Designing a nanobody against a Cytophagales phage tail protein

Target, a phage tail protein from Cytophagales (possibly one domain of it): MAEYNVNNIEVSMFGESPFYGIREMTYDMEQEKTHVHVVGQSNPYSTQYSNKKFTGKITIIHSEFVKKIQAKIPKGLSVLDMAPFDISIVYLADATNLQTTDKWTGVEVTKTAKKFAAGDGVEAIEMEVIMLNVQEGV

Starting nanobody, numbered sequentially along the chain: EVQLQESGGGLVQAGGSLRLSCAASGSVSGIYRMGWYRQAPGKQREVVAVIRKRGTTVYVDSVKGRFTISRDNAKNTVYLQMNSLKPEDTAVYYCNVLSERGSLYFEWGKGTLVTVSS

Predicted complex (target, then binder):
Amino acid sequence: MAEYNVNNIEVSMFGESPFYGIREMTYDMEQEKTHVHVVGQSNPYSTQYSNKKFTGKITIIHSEFVKKIQAKIPKGLSVLDMAPFDISIVYLADATNLQTTDKWTGVEVTKTAKKFAAGDGVEAIEMEVIMLNVQEGV
Amino acid sequence: EVQLQESGGGLVQAGGSLRLSCAASGSVSGIYRMGWYRQAPGKQREVVAVIRKRGTTVYVDSVKGRFTISRDNAKNTVYLQMNSLKPEDTAVYYCNVLSERGSLYFEWGKGTLVTVSS
Repeated sequence: MAEYNVNNIEVSMFGESPFYGIREMTYDMEQEKTHVHVVGQSNPYSTQYSNKKFTGKITIIHSEFVKKIQAKIPKGLSVLDMAPFDISIVYLADATNLQTTDKWTGVEVTKTAKKFAAGDGVEAIEMEVIMLNVQEGV
Repeated sequence: EVQLQESGGGLVQAGGSLRLSCAASGSVSGIYRMGWYRQAPGKQREVVAVIRKRGTTVYVDSVKGRFTISRDNAKNTVYLQMNSLKPEDTAVYYCNVLSERGSLYFEWGKGTLVTVSS
């Protein structure tokens, strides 16, 4: 069974290096803009950029989620109650044999959804996340 | 946007008590869960206790029987009563809310320091 998705990556999180059973990982970055009233007699409006917002999705085979993540959560709590954690993603080299690493820092799970793939019958769980930062190529 | 204000931290001798408060303001409708987390120097932040919208409380094992989380829904305030404090309870304590407004999002307070001396 292939342990990586089509991107040939190795993911480290929750004390696992690599974390096996990941079906999908993606992230997006957004930046909000706001108009700020400038005190005084000048033009009262300007555009101010808020902090960048990073969101992502991580889809994991359900049995691996139970064994590697849920088992580490105190009884009565869920993954939505976890303190922030970090993820390291190592992109394995292509023909140039160049390896790069991304880090997702301050990751928090905001939503879980069970998914059931009719083709293979393997249940998966999708975690939607938000994170403080993404460091690419480190 | 929700803003969180923690208070009640300070220095206390072992065996003593403190009560932490966290008042939520701003867009407070839809707060789903409130909680207390802590981070000791050189350690990762960890959950201490949570209280859900319907009043269900959950505690990490190390504080059960000593700490009590409660909330005042009218004031959107969560409390942590900390009794029988030990030096290992020394940490910055952070308030957190999980709220829903179209989607789920987290808000964190700036933290309040609790120091327990022996």

Every structure and every change in binding described here came from computation, not from experiment.

Trial 1. After R33→K/V50→A, predicted affinity was lower than that of the starting design, which served as the reference. The mutations kept a positive charge in CDR1 and shortened a hydrophobic side chain in CDR2. Neither design could be placed reliably on the target, so contacts offered no explanation.

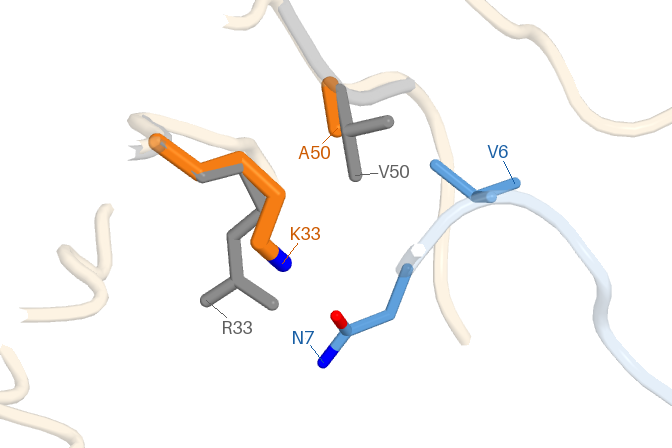
R33→K/V50→A near target V6 and N7, with the old binder laid onto the new pose; old side chains are gray, new ones orange and target residues blue. The close-ups each come from a single predicted structure, whose polar contacts are dashed; the text counts only contacts that most of the models share.

Trial 2. The R33→H/F106→T variant's affinity was estimated to be below the reference's. CDR1 traded arginine for a shorter, mostly neutral residue, and CDR3 traded an aromatic ring for a small polar group. The binding position remained uncertain, and the two effects could not be separated.

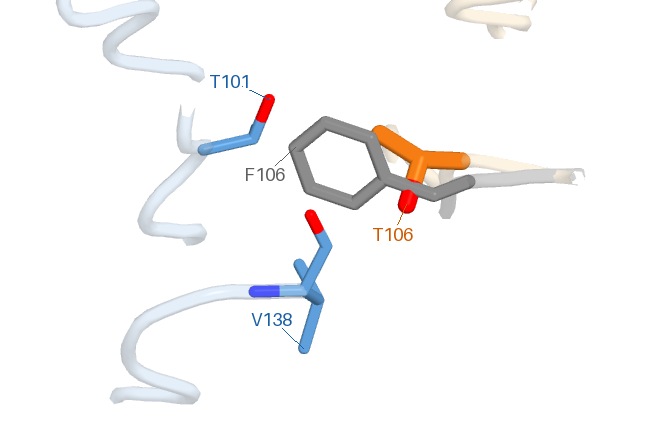
F106→T near target T101 and V138, with the old binder laid onto the new pose.

Trial 3. R33→K/L104→A rendered the binder less potent in the prediction. Lysine again replaced arginine's broad hydrogen-bonding group with a single amine, while alanine removed hydrophobic bulk from CDR3. There were no trustworthy contacts to compare.

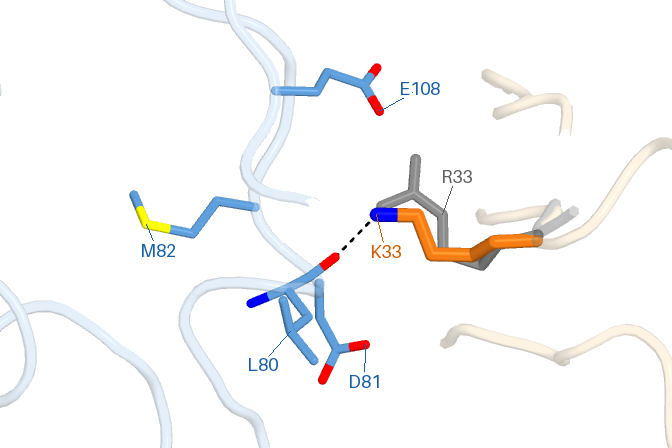
R33→K near target L80, D81, M82 and E108, with the old binder laid onto the new pose.

Trial 4. The V58→M/N96→T variant was compared with the reference, and its modelled binding was judged worse. Methionine put a longer, flexible side chain in CDR2, and threonine replaced an amide at the base of CDR3. The interface stayed unresolved.

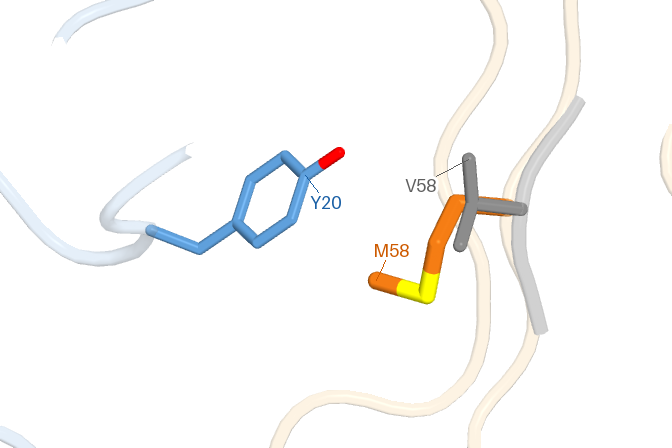
V58→M near target Y20, with the old binder laid onto the new pose.

Trial 5. With R52→T/F106→N, predicted binding went down. The pair removed a positive charge from CDR2 and an aromatic ring from CDR3. Without a dependable model of the complex, either could have been responsible.

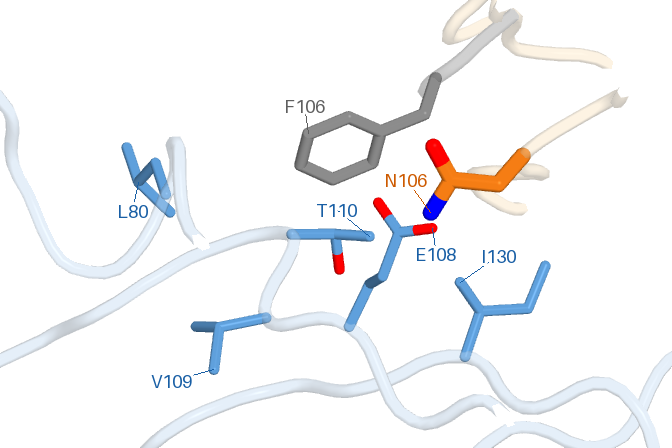
F106→N near target L80, E108, V109, T110 and I130.

Trial 6. After V58→N, computed affinity was lower. Because this mutation came alone, it showed that a polar amide suited this CDR2 position less well than valine in the starting design, although no reliable contacts revealed why.

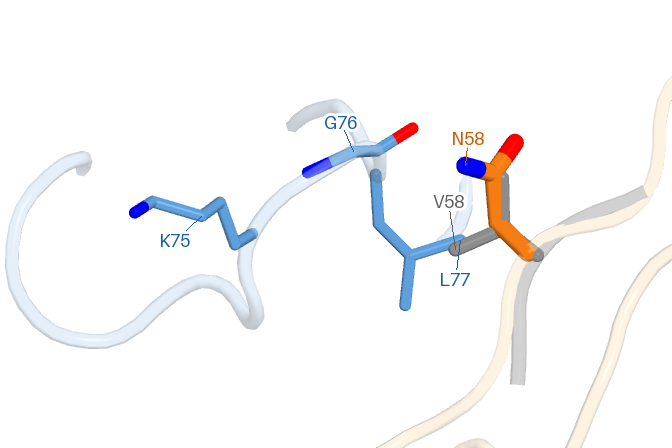
V58→N near target K75, G76 and L77.

Trial 7. The R52→N/V58→A variant's affinity was estimated to fall short of the reference's. Both CDR2 side chains became smaller, and the charge at position 52 was again removed. The binder's placement was still too uncertain to interpret.

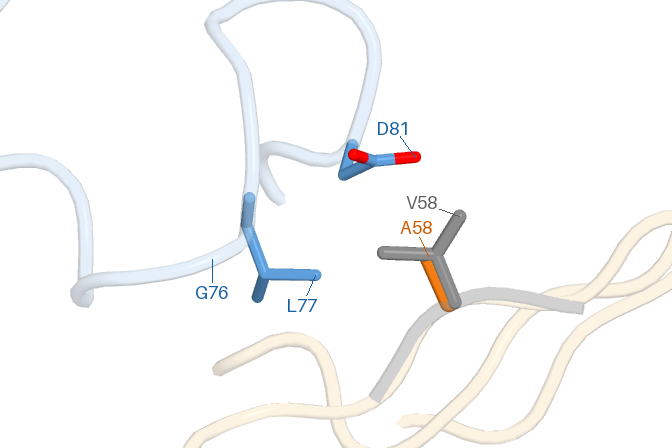
V58→A near target G76, L77 and D81, with the old binder laid onto the new pose.

Trial 8. R33→F made the binder a weaker predicted partner for the target. An uncharged ring was thus a poorer choice than arginine at this CDR1 position, for reasons the uncertain structures could not show. The starting design remained the reference.

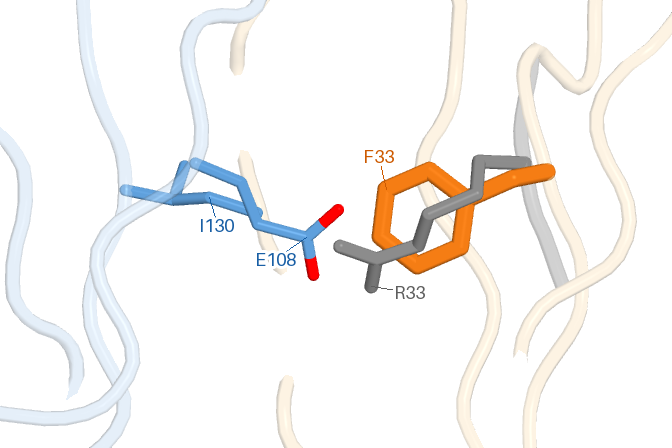
R33→F near target E108 and I130, with the old binder laid onto the new pose.

Trial 9. Set against the reference, F106→S was judged far better in predicted binding. The binder now had a credible pose, with S106 in CDR3 hydrogen-bonded to E108 on a target strand. A small hydroxyl side chain probably suited that carboxylate better than a bulky, nonpolar ring. Threonine and asparagine can also donate hydrogen bonds, but each had been paired with the loss of an arginine, which may have masked a benefit. This variant became the reference.

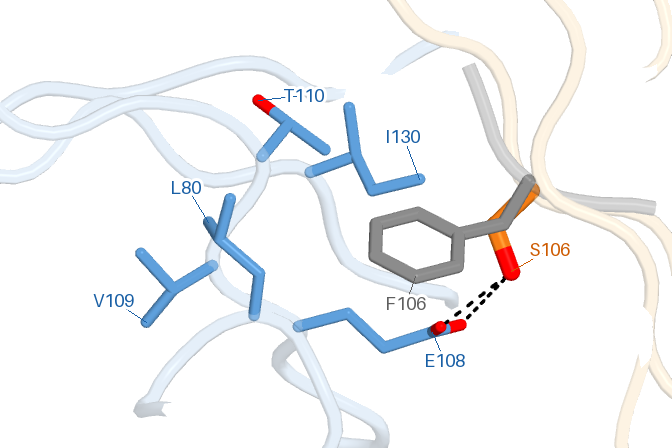
F106→S near target L80, E108, V109, T110 and I130.

Trial 10. With S103→R/L104→P, predicted binding went up. Neither serine nor arginine at CDR3 position 103 held a consistent target contact, and P104 only grazed target T110, against which leucine had packed. The contacts therefore did not explain the gain. Proline may have stiffened the loop, or the added charge may have favored nearby acidic residues, but neither mutation was tested alone. Both were carried into the new reference.

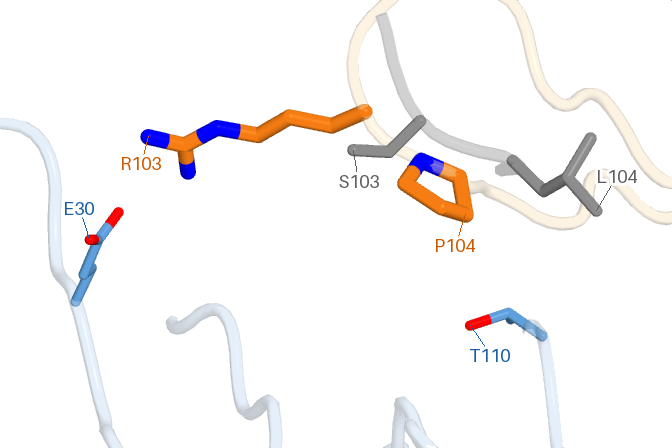
S103→R/L104→P near target E30 and T110.

Trial 11. After R52→Y, predicted affinity was much lower. In the reference, R52 in CDR2 formed a salt bridge with target D81 and a hydrogen bond to the backbone of target G76, linking a helix and a loop. The variant had no reliable pose. Tyrosine, like the threonine and asparagine tried earlier, lacks the charge for that salt bridge, a plausible reason for the loss.

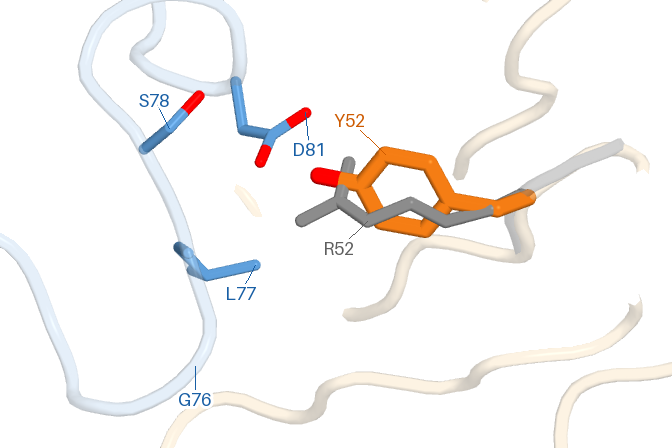
R52→Y near target G76, L77, S78 and D81, with the variant laid onto the earlier design's pose.

Trial 12. The V50→H variant's affinity was estimated to be far below the reference's. V50 in CDR2 had nestled against target L77 and D81, whereas the histidine variant could not be positioned with confidence. A larger, polar ring probably fitted poorly in a space suited to valine.

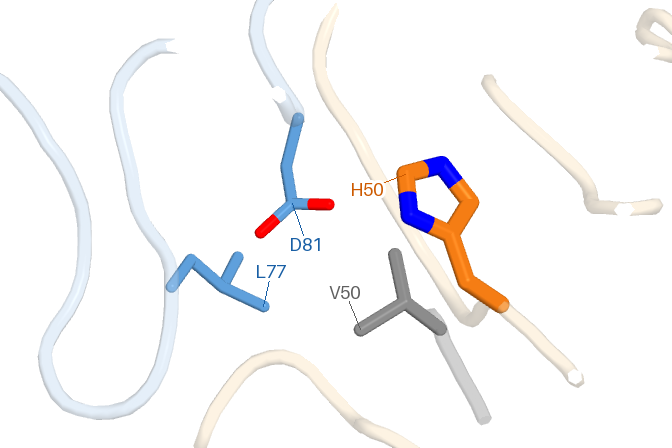
V50→H near target L77 and D81.

Trial 13. Y32→E/R103→E rendered the binder much less potent in the model, and the pose became uncertain. Y32 in CDR1 had packed against target L80, while R103 had no persistent partner. Losing the aromatic surface could have been costly, as could bringing two negative charges toward a site containing target E30, D81 and E108. The pairing left these explanations entangled.

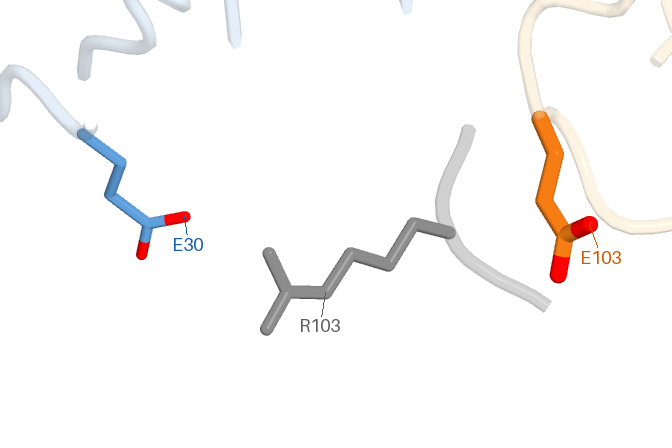
R103→E near target E30, with the variant laid onto the earlier design's pose.

Trial 14. The V58→Q/S106→P variant was compared with the reference, and its predicted binding was judged far worse. Binder V58 had rested on target G76 and L77, and S106 had hydrogen-bonded to target E108; no dependable pose remained. Proline cannot donate that bond and constrains the backbone, while glutamine is longer and more polar than valine. Either change could have disrupted the fit.

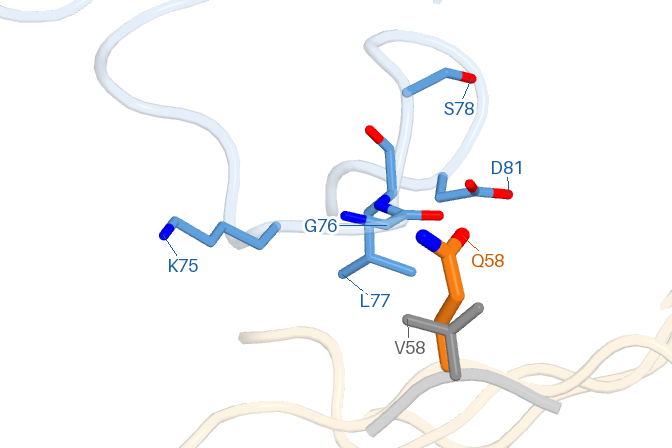
V58→Q near target K75, G76, L77, S78 and D81, with the variant laid onto the earlier design's pose.

Trial 15. With V58→G/E100→Q, predicted binding rose. In CDR3, E100 had lacked a stable contact, but Q100 hydrogen-bonded to the backbone of target T110. Glycine at 58 only brushed target G76 and L77, and binder V60 lost its packing on target P74. The new bond and the removal of a negative charge may have outweighed the lost packing, although a contribution from glycine could not be excluded. Both mutations entered the reference.

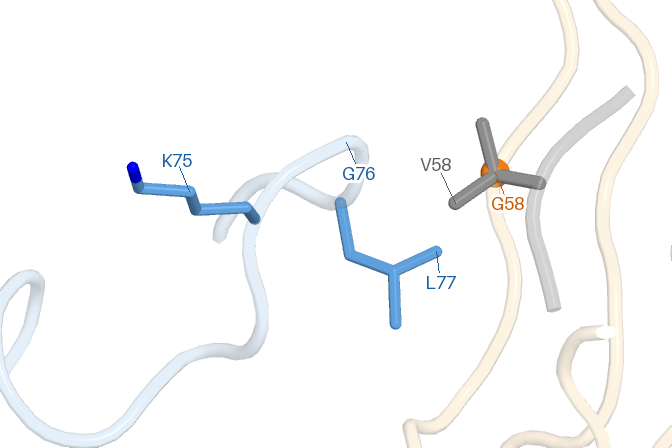
V58→G near target K75, G76 and L77.

Trial 16. After V50→F/L98→V, computed affinity was much lower, and the binder had no convincing placement. V50 had packed on target L77 and D81, and L98 in CDR3 on target T110. Phenylalanine may have crowded the first site, as suspected for histidine, while the shorter valine may have fallen short of the second. Their separate costs were unknown.

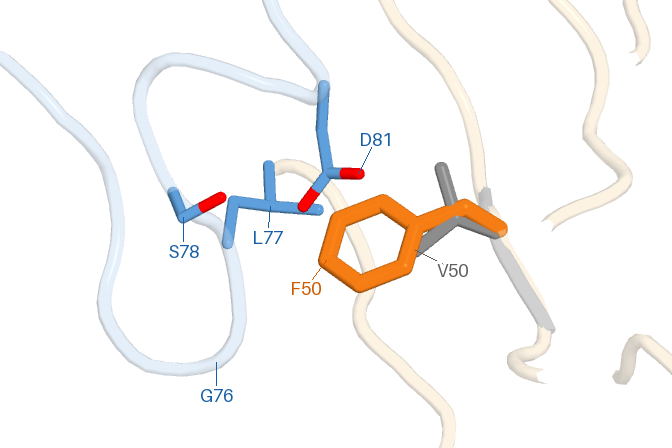
V50→F near target G76, L77, S78 and D81, with the variant laid onto the earlier design's pose.

Trial 17. The Y105→W variant's affinity was estimated to be close to the reference's. Both aromatic residues at this CDR3 position made only glancing contact with target I130, so the larger ring apparently found little more to grip. Binder P104 gained packing on target K111 without a clear benefit, and the mutation was not kept.

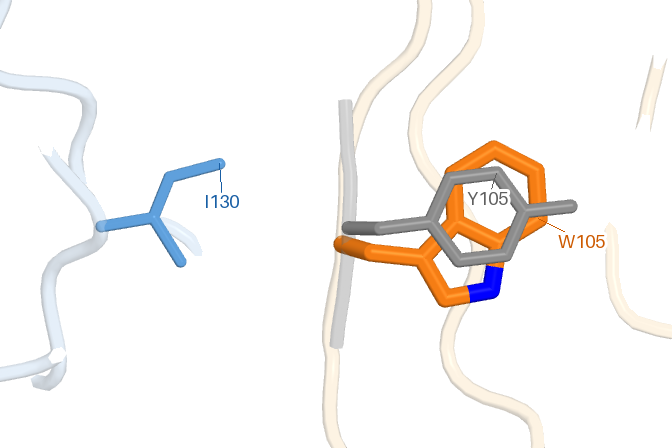
Y105→W near target I130.

Trial 18. R54→D/R103→S left the binder about equally potent in the prediction. CDR2 position 54 had no lasting target contact with either charge. R103 had by now formed a salt bridge with target E30, which serine lost. That bridge therefore seemed dispensable, unless D54 compensated in some unseen way. The reference was unchanged.

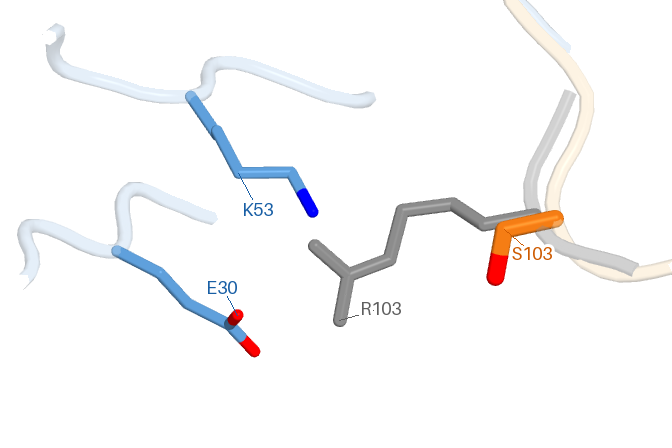
R103→S near target E30 and K53.

The best design overall came from trial 15. It carried V58→G/E100→Q/S103→R/L104→P/F106→S, had a confidently modelled interface, and was predicted to bind far better than the starting design.

Final sequence: EVQLQESGGGLVQAGGSLRLSCAASGSVSGIYRMGWYRQAPGKQREVVAVIRKRGTTGYVDSVKGRFTISRDNAKNTVYLQMNSLKPEDTAVYYCNVLSQRGRPYSEWGKGTLVTVSS

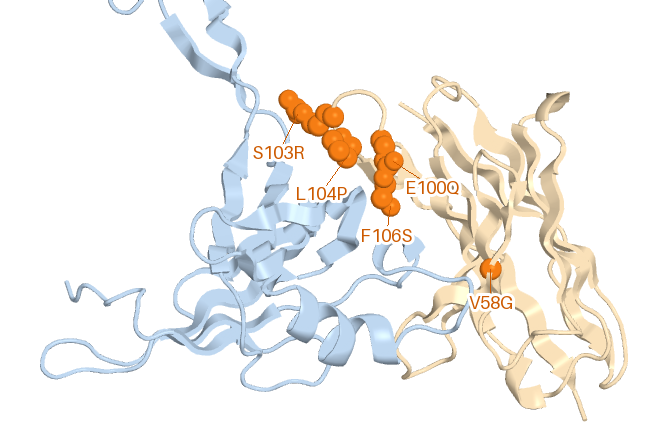
The whole final complex, with the target pale blue, the binder pale orange and the side chains that differ from the start as orange spheres.

The predictions favored a binder that combined positive charge with close packing around target L80 and D81. Binder R33 and R52 both formed salt bridges with D81 and hydrogen-bonded to the target backbone, at L80 and G76 respectively; every variant replacing either arginine fared worse, even with lysine at 33. Compact, hydrophobic V50 fitted against target L77 and D81, and aromatic Y32 covered L80. The binder's framework also took part, though it was never varied: Y37 engaged target D81 and A83, R45 packed on A83, V47 on L77, and W108 on P84 and E108.

Along the target strand bearing E108 and T110, the predictions favored a small hydrogen-bond donor at binder position 106, the clearest single gain. They were also consistent with a neutral amide at 100 reaching the T110 backbone, and with L98 and P104 packing on T110. Binder positions 54, 103 and 105 appeared more tolerant. The changes to avoid, by these predictions, were removing the arginines at 33 and 52 and putting a ring at 50 or phenylalanine at 106. With less certainty, they also argued against proline at 106, amides or methionine at 58, and added negative charge facing the target's acidic residues.